Interviewer: What surface does the binder cover? The target is a helix-hairpin-helix DNA-binding motif class 1 domain-containing protein from a marine sediment metagenome, possibly just one domain of it.

Target sequence: MSNELERVSGIGPVSATNLNKAGVKTIEEIAVAKPEDLAWIKGIGIISARKIIENANDLLKLEKNIQLVLDSIKENVIK

The starting nanobody, numbered sequentially along its chain: EVQLVESGGGLVQPGGSLRLSCAASGYTVSSYHHGWYRQAPGKGREFVAAILKDGETNYADSVKGRFTISRDNSKNTVYLQMNSLRAEDTAVYYCAAKRNILSREIYWGQGTQVTVSS

Computed backbone of the complex, before any changes:
């Protein structure tokens, strides 16, 4: 089953399900989490938690940059 | 008022066992996630084990297979069974409770000292 959290490198289907069960549902929530909080969740160790937080931040940064480019294109087309 | 009181710490020889208790008041233990943390002298506080509202558990790699977290809803108490204790398990052990995993509000007990020494 596809899950929005799986877009983050290091989060597979099982981890995504466990995160959702624990009330963690968005990439933005992961990006601002403390590693020690995510480590409460089965299948996520402290090292994995740090990595997925970093990856979530990288993904959000990429999406923000893409949106800025799209907004620039839209502004130039619409006038 | 949410309160957590740890007990069961003490001095034990390597290879020994201890059972820590975390007696909760002011809330029902099944309504909160619980964790155990420990802090050794000169080190930061580190995650040990968690039991979530739904009963699912997780453990730090360093304690997996030796420690078991559990709860007894009828006694409103969370436990940490520690077996095959080693010198590196020496620390103050803290019980923690929070409503949601990402909640900034976390409730702590006072801590209980566990010393593993020959």

Designer: It covers a patch of short helices and loops, where the target's W40 lies among binder residues H33, Y37, F47, A50 and L52. Nearby on the target are the charged E29, D37 and K42 and the nonpolar V24 and A33. All structures and binding effects here are computed estimates, untested by experiment.

Interviewer: The first step changes the binder's CDR3: I to E at position 101 and L to R at position 102. What happens?

Designer: Predicted affinity falls sharply. I101 rests against the target's V24, D37 and W40, and L102 against V24, E29 and A33. The variant has no reliable docking, perhaps because two charges replace a nonpolar contact surface.

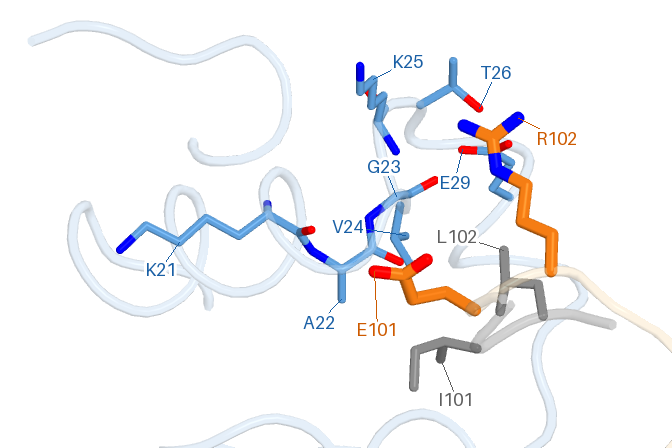
I to E at position 101 and L to R at position 102, overlaid on the earlier pose near target A22, V24 and E29, with old side chains gray, new ones orange and target residues blue. Here and below, any dashes link polar atoms that lie close in one sampled model; a bond that most other predictions lack is treated as absent in the text.

Interviewer: What about G to P at position 35, with L to Y at position 102?

Designer: The predicted effect is strongly negative, and the binder's placement becomes uncertain. G35 in CDR1 only grazes the target's W40. Proline could distort the backbone there, or tyrosine could fit poorly beside target V24.

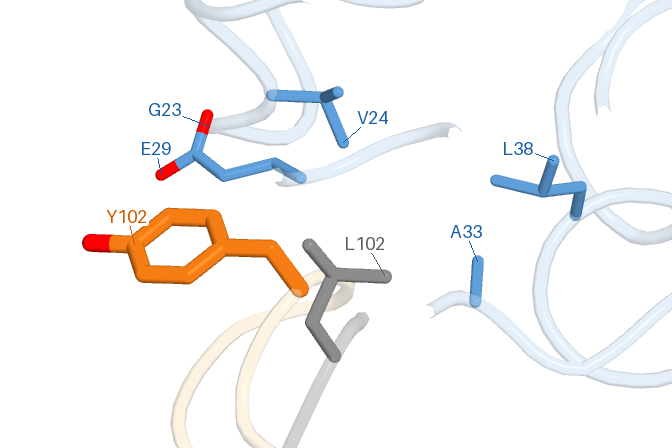
L to Y at position 102, with target V24, E29 and A33.

Interviewer: And I to V at position 101, with L to F at position 102?

Designer: This pair is predicted to diminish binding. Both remain hydrophobic, but their shapes change against the patch around target V24. With no dependable model of the complex, neither can be singled out.

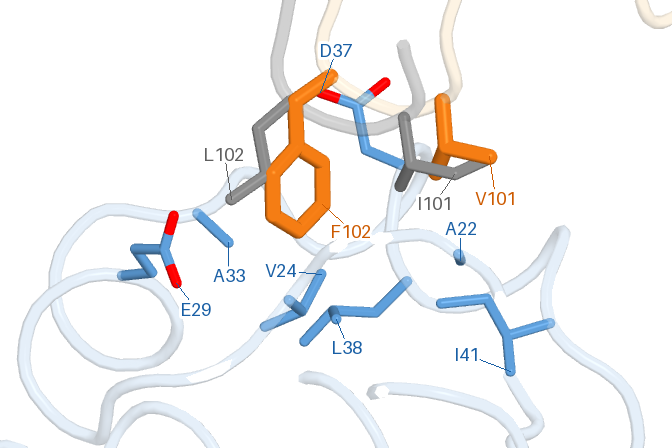
I to V at position 101 and L to F at position 102, with target V24, E29 and D37.

Interviewer: In CDR2, how does E to D at position 56 fare?

Designer: Predicted affinity rises, and this becomes the baseline. E56 lies against the target's K42; D56 keeps that contact and adds a salt bridge to target K21. The shorter side chain seems to place its charge better. Binder N58 also gains a hydrogen bond to the backbone of target G43.

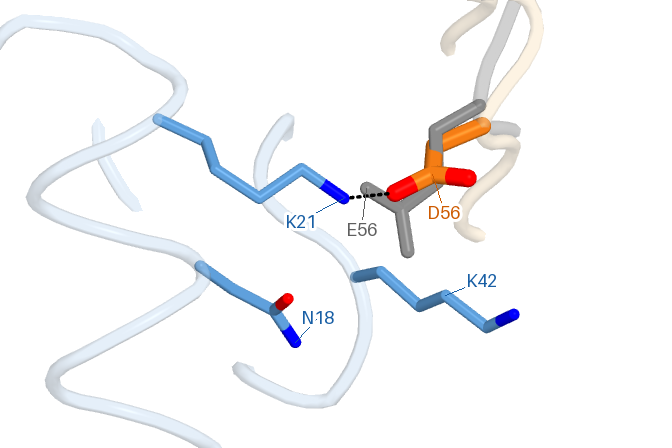
E to D at position 56, with target N18, K21 and K42.

Interviewer: What does A to L at position 50 do?

Designer: It is predicted to diminish binding greatly, leaving no convincing arrangement. A50 in CDR2 sits directly against the target's W40, so leucine probably takes space the ring needs.

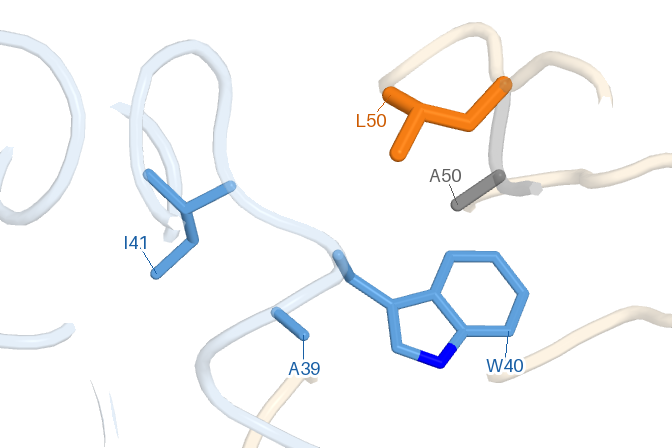
A to L at position 50, with target A39, W40 and I41.

Interviewer: Take D to R at position 54, K to V at position 98 and L to V at position 102.

Designer: Predicted affinity falls steeply, and docking is unresolved. In the baseline, binder D54 forms a salt bridge with target K21, and binder K98 with target D37. The changes reverse one charge, remove the other and shorten the side chain facing target V24. Any could contribute.

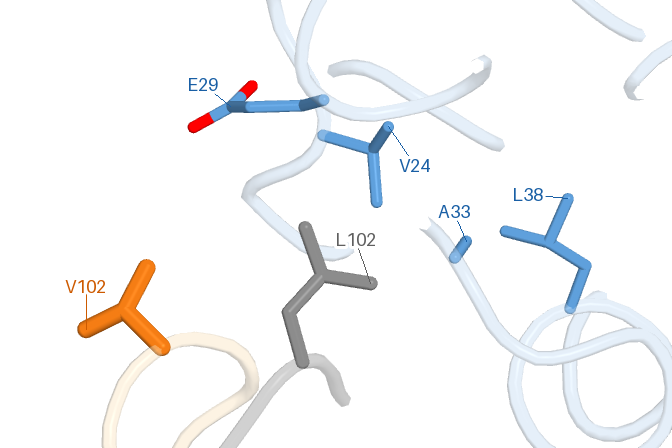
L to V at position 102, overlaid on the earlier pose beside target V24 and E29.

Interviewer: How about I to W at position 101?

Designer: The predicted effect is negative and large. Baseline I101 fits among the target's D37, W40 and I41. No trustworthy pose emerges with tryptophan, which may be too bulky for that space.

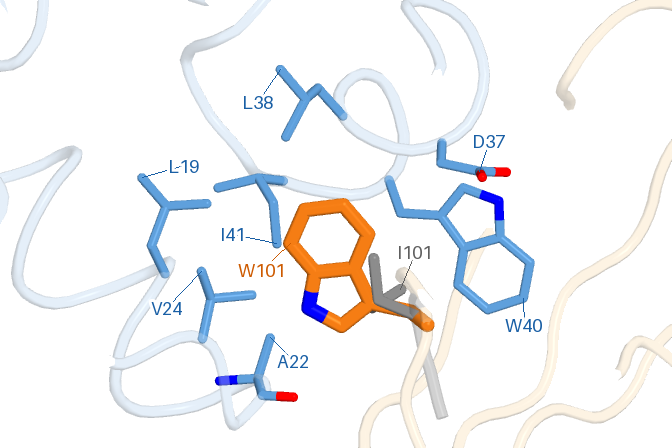
I to W at position 101, with target D37, W40 and I41.

Interviewer: Further along CDR3, what comes of I to E at position 106?

Designer: Predicted affinity falls. I106 just brushes the target's W40, whereas E106 forms a salt bridge with target K34 but also approaches the like-charged D37. Binder L102 gains contact with target A33, while N58 loses its hydrogen bonds to the G43 and I44 backbone. The repulsion and lost bonds seem to outweigh the gains.

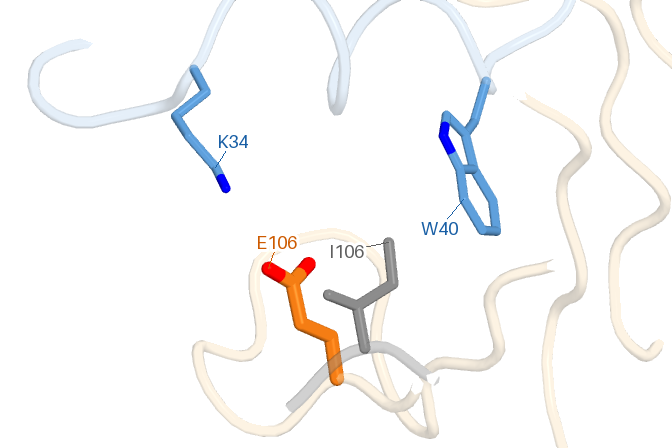
I to E at position 106, with target K34 and W40.

Interviewer: And G to S at position 35, with I to Y at position 101?

Designer: Together they are predicted to diminish binding severely, with no settled placement. Serine adds bulk near the target's W40, and tyrosine puts another large ring where isoleucine fits. Crowding would agree with the tryptophan result, though serine's share is unknown.

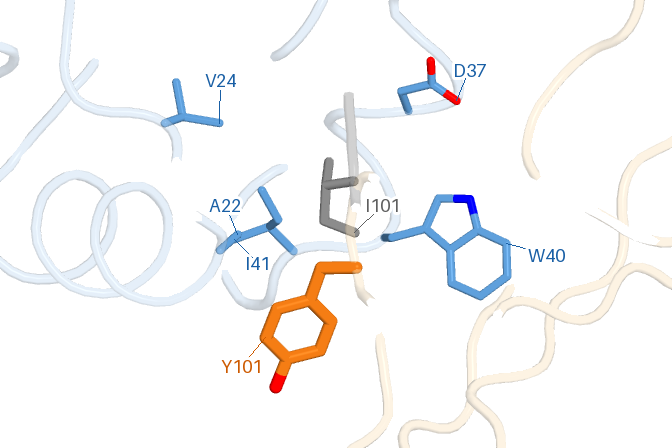
I to Y at position 101, with target D37, W40 and I41.

Interviewer: Consider G to L at position 35, N to D at position 58 and A to G at position 96.

Designer: The predicted effect is heavily negative, and the model cannot place the binder reliably. N58 in CDR2 hydrogen-bonds to the target backbone at A39, I41, G43 and I44, and aspartate lacks its donor group. The other changes alter the space around target W40, which A96 contacts, so the cause is ambiguous.

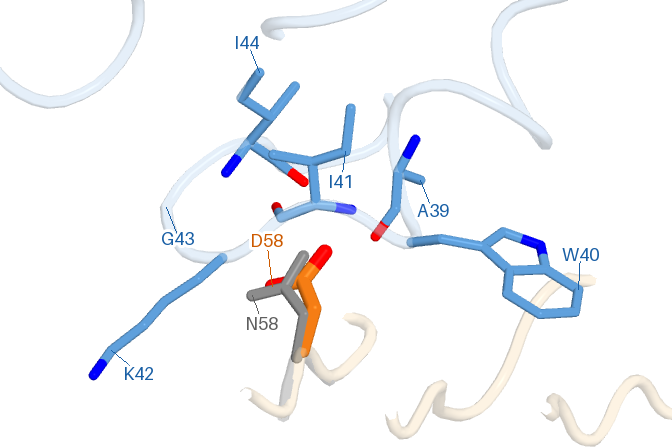
N to D at position 58, overlaid on the earlier pose beside target A39 through I44.

Interviewer: What of L to F at position 52, K to Q at position 98 and L to A at position 102?

Designer: Predicted affinity falls a long way, with no credible complex to inspect. Binder L52 meets the target's W40, which phenylalanine may crowd. Glutamine cannot keep the salt bridge to target D37, and alanine offers V24 less surface. Their effects cannot be separated.

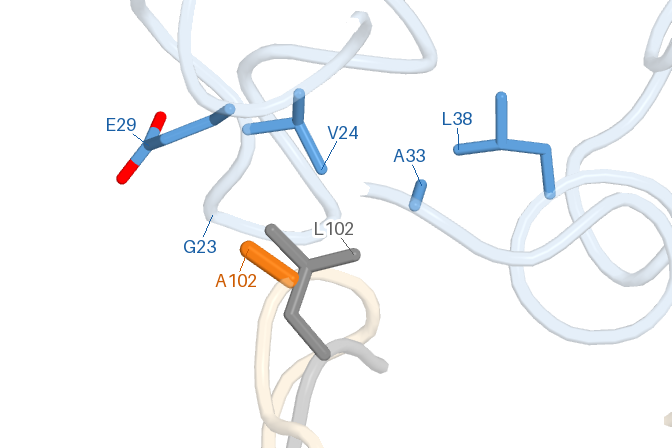
L to A at position 102, with target V24 and E29.

Interviewer: What happens with N to L at position 58 alone?

Designer: That is predicted to diminish binding drastically, and the pose becomes doubtful. Leucine is close to asparagine in size, but its side chain cannot hydrogen-bond to the target backbone between A39 and I44. This suggests the amide itself matters.

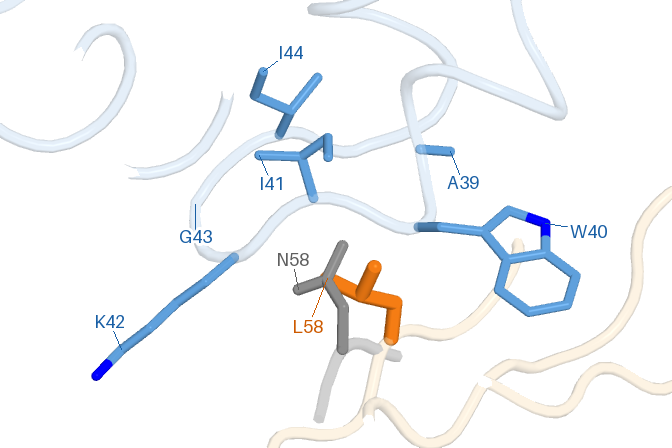
N to L at position 58, with target A39 through I44.

Interviewer: And D to L at position 56?

Designer: The predicted effect is negative. Leucine still touches the target's K42 and reaches N18, but the K21 salt bridge disappears, as does binder N58's bond to target G43. Nonpolar contact apparently does not replace a well-placed charge.

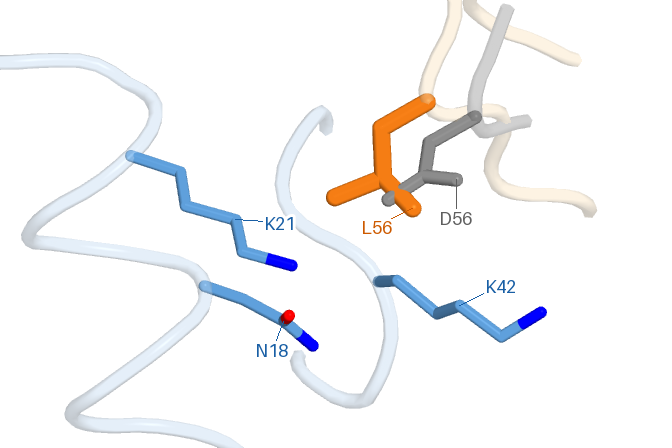
D to L at position 56, with target N18, K21 and K42.

Interviewer: Suppose we combine L to V at position 52, D to W at position 56 and K to F at position 98.

Designer: Predicted affinity falls dramatically, and no clear docking remains. The changes remove the charges paired with target K21 and D37 and trim a side chain against W40. Each is a plausible cause.

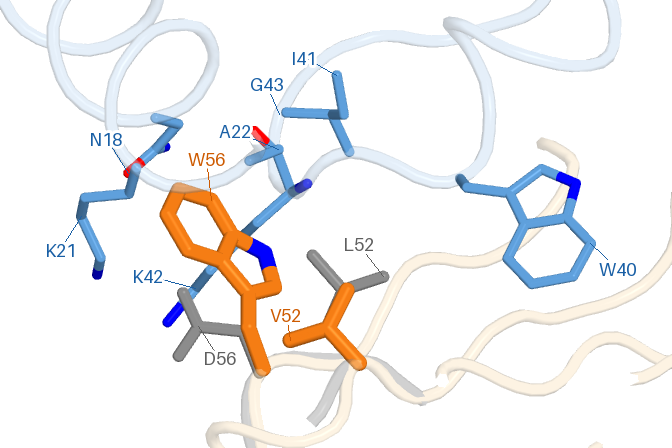
D to W at position 56 and L to V at position 52, overlaid on the earlier pose near target K21, W40 and K42.

Interviewer: How about D to N at position 54, N to G at position 100 and L to F at position 102?

Designer: This set is predicted to boost binding, and all three enter the baseline. L102 contacts the target's V24 and E29; F102 also reaches A33, D37 and L38. Binder I101 trades target W40 for A22. N54 gives up its salt bridge and only skims target K21, while position 100 has no consistent contact either way. Broader packing may help, but no change is isolated.

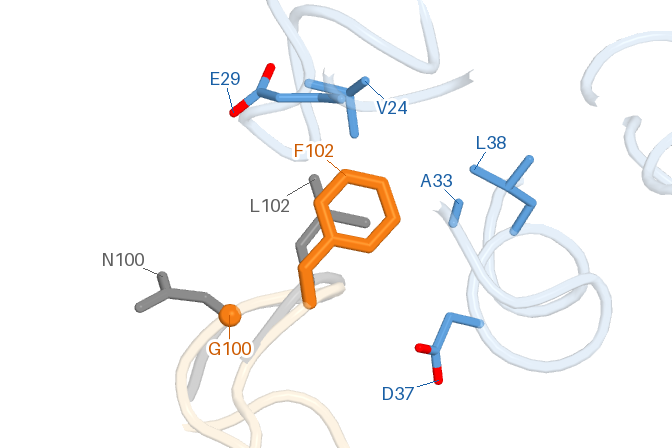
L to F at position 102 and N to G at position 100, with target V24, E29, A33, D37 and L38.

Interviewer: Then Y to L at position 32, R to P at position 99 and F to L at position 102?

Designer: Predicted affinity is essentially unchanged, so the baseline stays. Binder positions 32 and 99 make no lasting contact before or after. Leucine retreats to the target's V24 and E29, while binder I101 regains W40. That cautions against crediting phenylalanine alone for the previous gain.

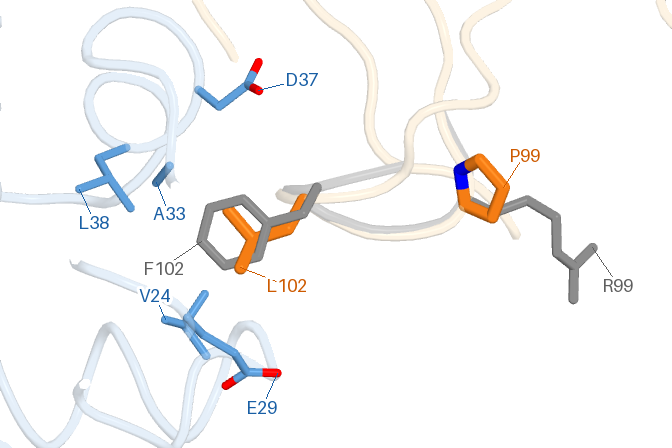
F to L at position 102 and R to P at position 99, with target V24, E29 and A33.

Interviewer: What does K to W at position 98 do?

Designer: The predicted effect is very negative, with no firm pose. Binder K98 both pairs with the target's D37 and lies along W40. Every variant replacing it fares badly, which suggests that a slim, positively charged side chain suits this spot.

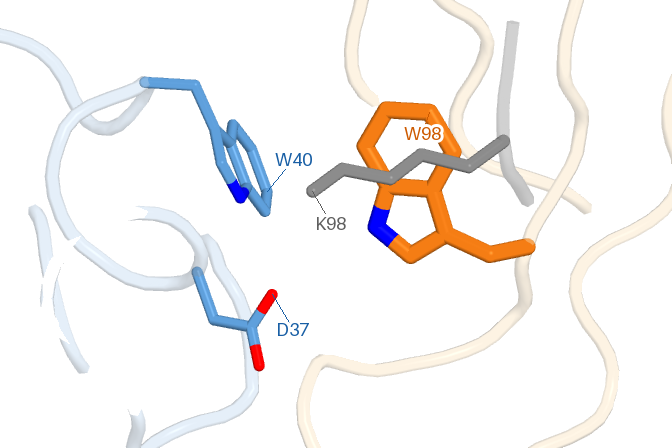
K to W at position 98, with target D37 and W40.

Interviewer: And E to I at position 105, with I to M at position 106?

Designer: Predicted affinity rises, and both are kept. Neither CDR3 position has a stable target contact beforehand; afterwards, I105 lightly touches W40 and M106 still has none. Binder N54 gains a hydrogen bond to the backbone of target K21, and F47 loses contact with target A39. These small shifts do not clearly explain the gain.

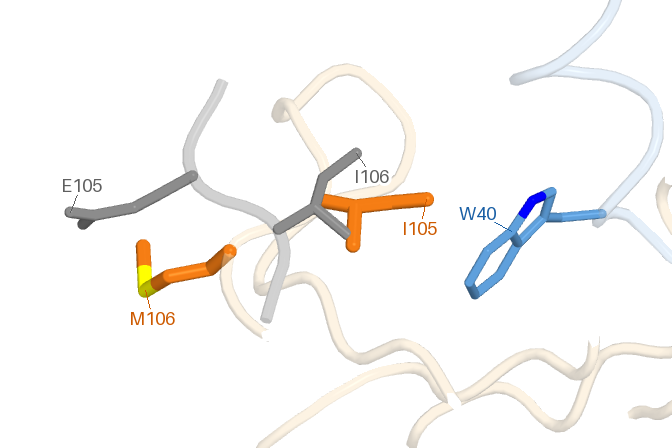
E to I at position 105 and I to M at position 106 near target W40, with the old binder overlaid on the new pose.

Interviewer: Which design comes out best overall?

Designer: That one, carrying D56, N54, G100, F102, I105 and M106. Its predicted binding is far better than the start's, though confidence in the modeled interface is only moderate.

Final sequence: EVQLVESGGGLVQPGGSLRLSCAASGYTVSSYHHGWYRQAPGKGREFVAAILKNGDTNYADSVKGRFTISRDNSKNTVYLQMNSLRAEDTAVYYCAAKRGIFSRIMYWGQGTQVTVSS

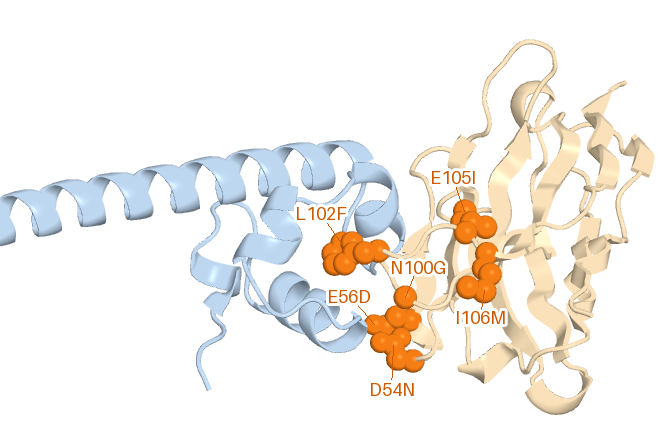
The whole final complex, with the target pale blue, the binder pale orange and side chains that differ from the start as orange spheres.

Interviewer: So what does this target want from a binder?

Designer: The predictions favor a close fit around the target's W40, supplied by binder H33, Y37, F47, A50 and L52, with a hydrogen bond from Y37 and a small side chain at position 50. Around that core, they favor asparagine at 58 for the target's exposed backbone, aspartate at 56 for target K21 and lysine at 98 for target D37. Binder position 54 can do without a charge. Isoleucine suits position 101, while phenylalanine or leucine at 102 covers the patch around target V24.

They disfavor extra bulk at binder positions 50 and 101, nonpolar replacements at 56, 58 and 98, and glutamate at 106 near target D37. Replacing G35 or putting charges at 101 and 102 also looks unfavorable, although those changes appear only in combinations.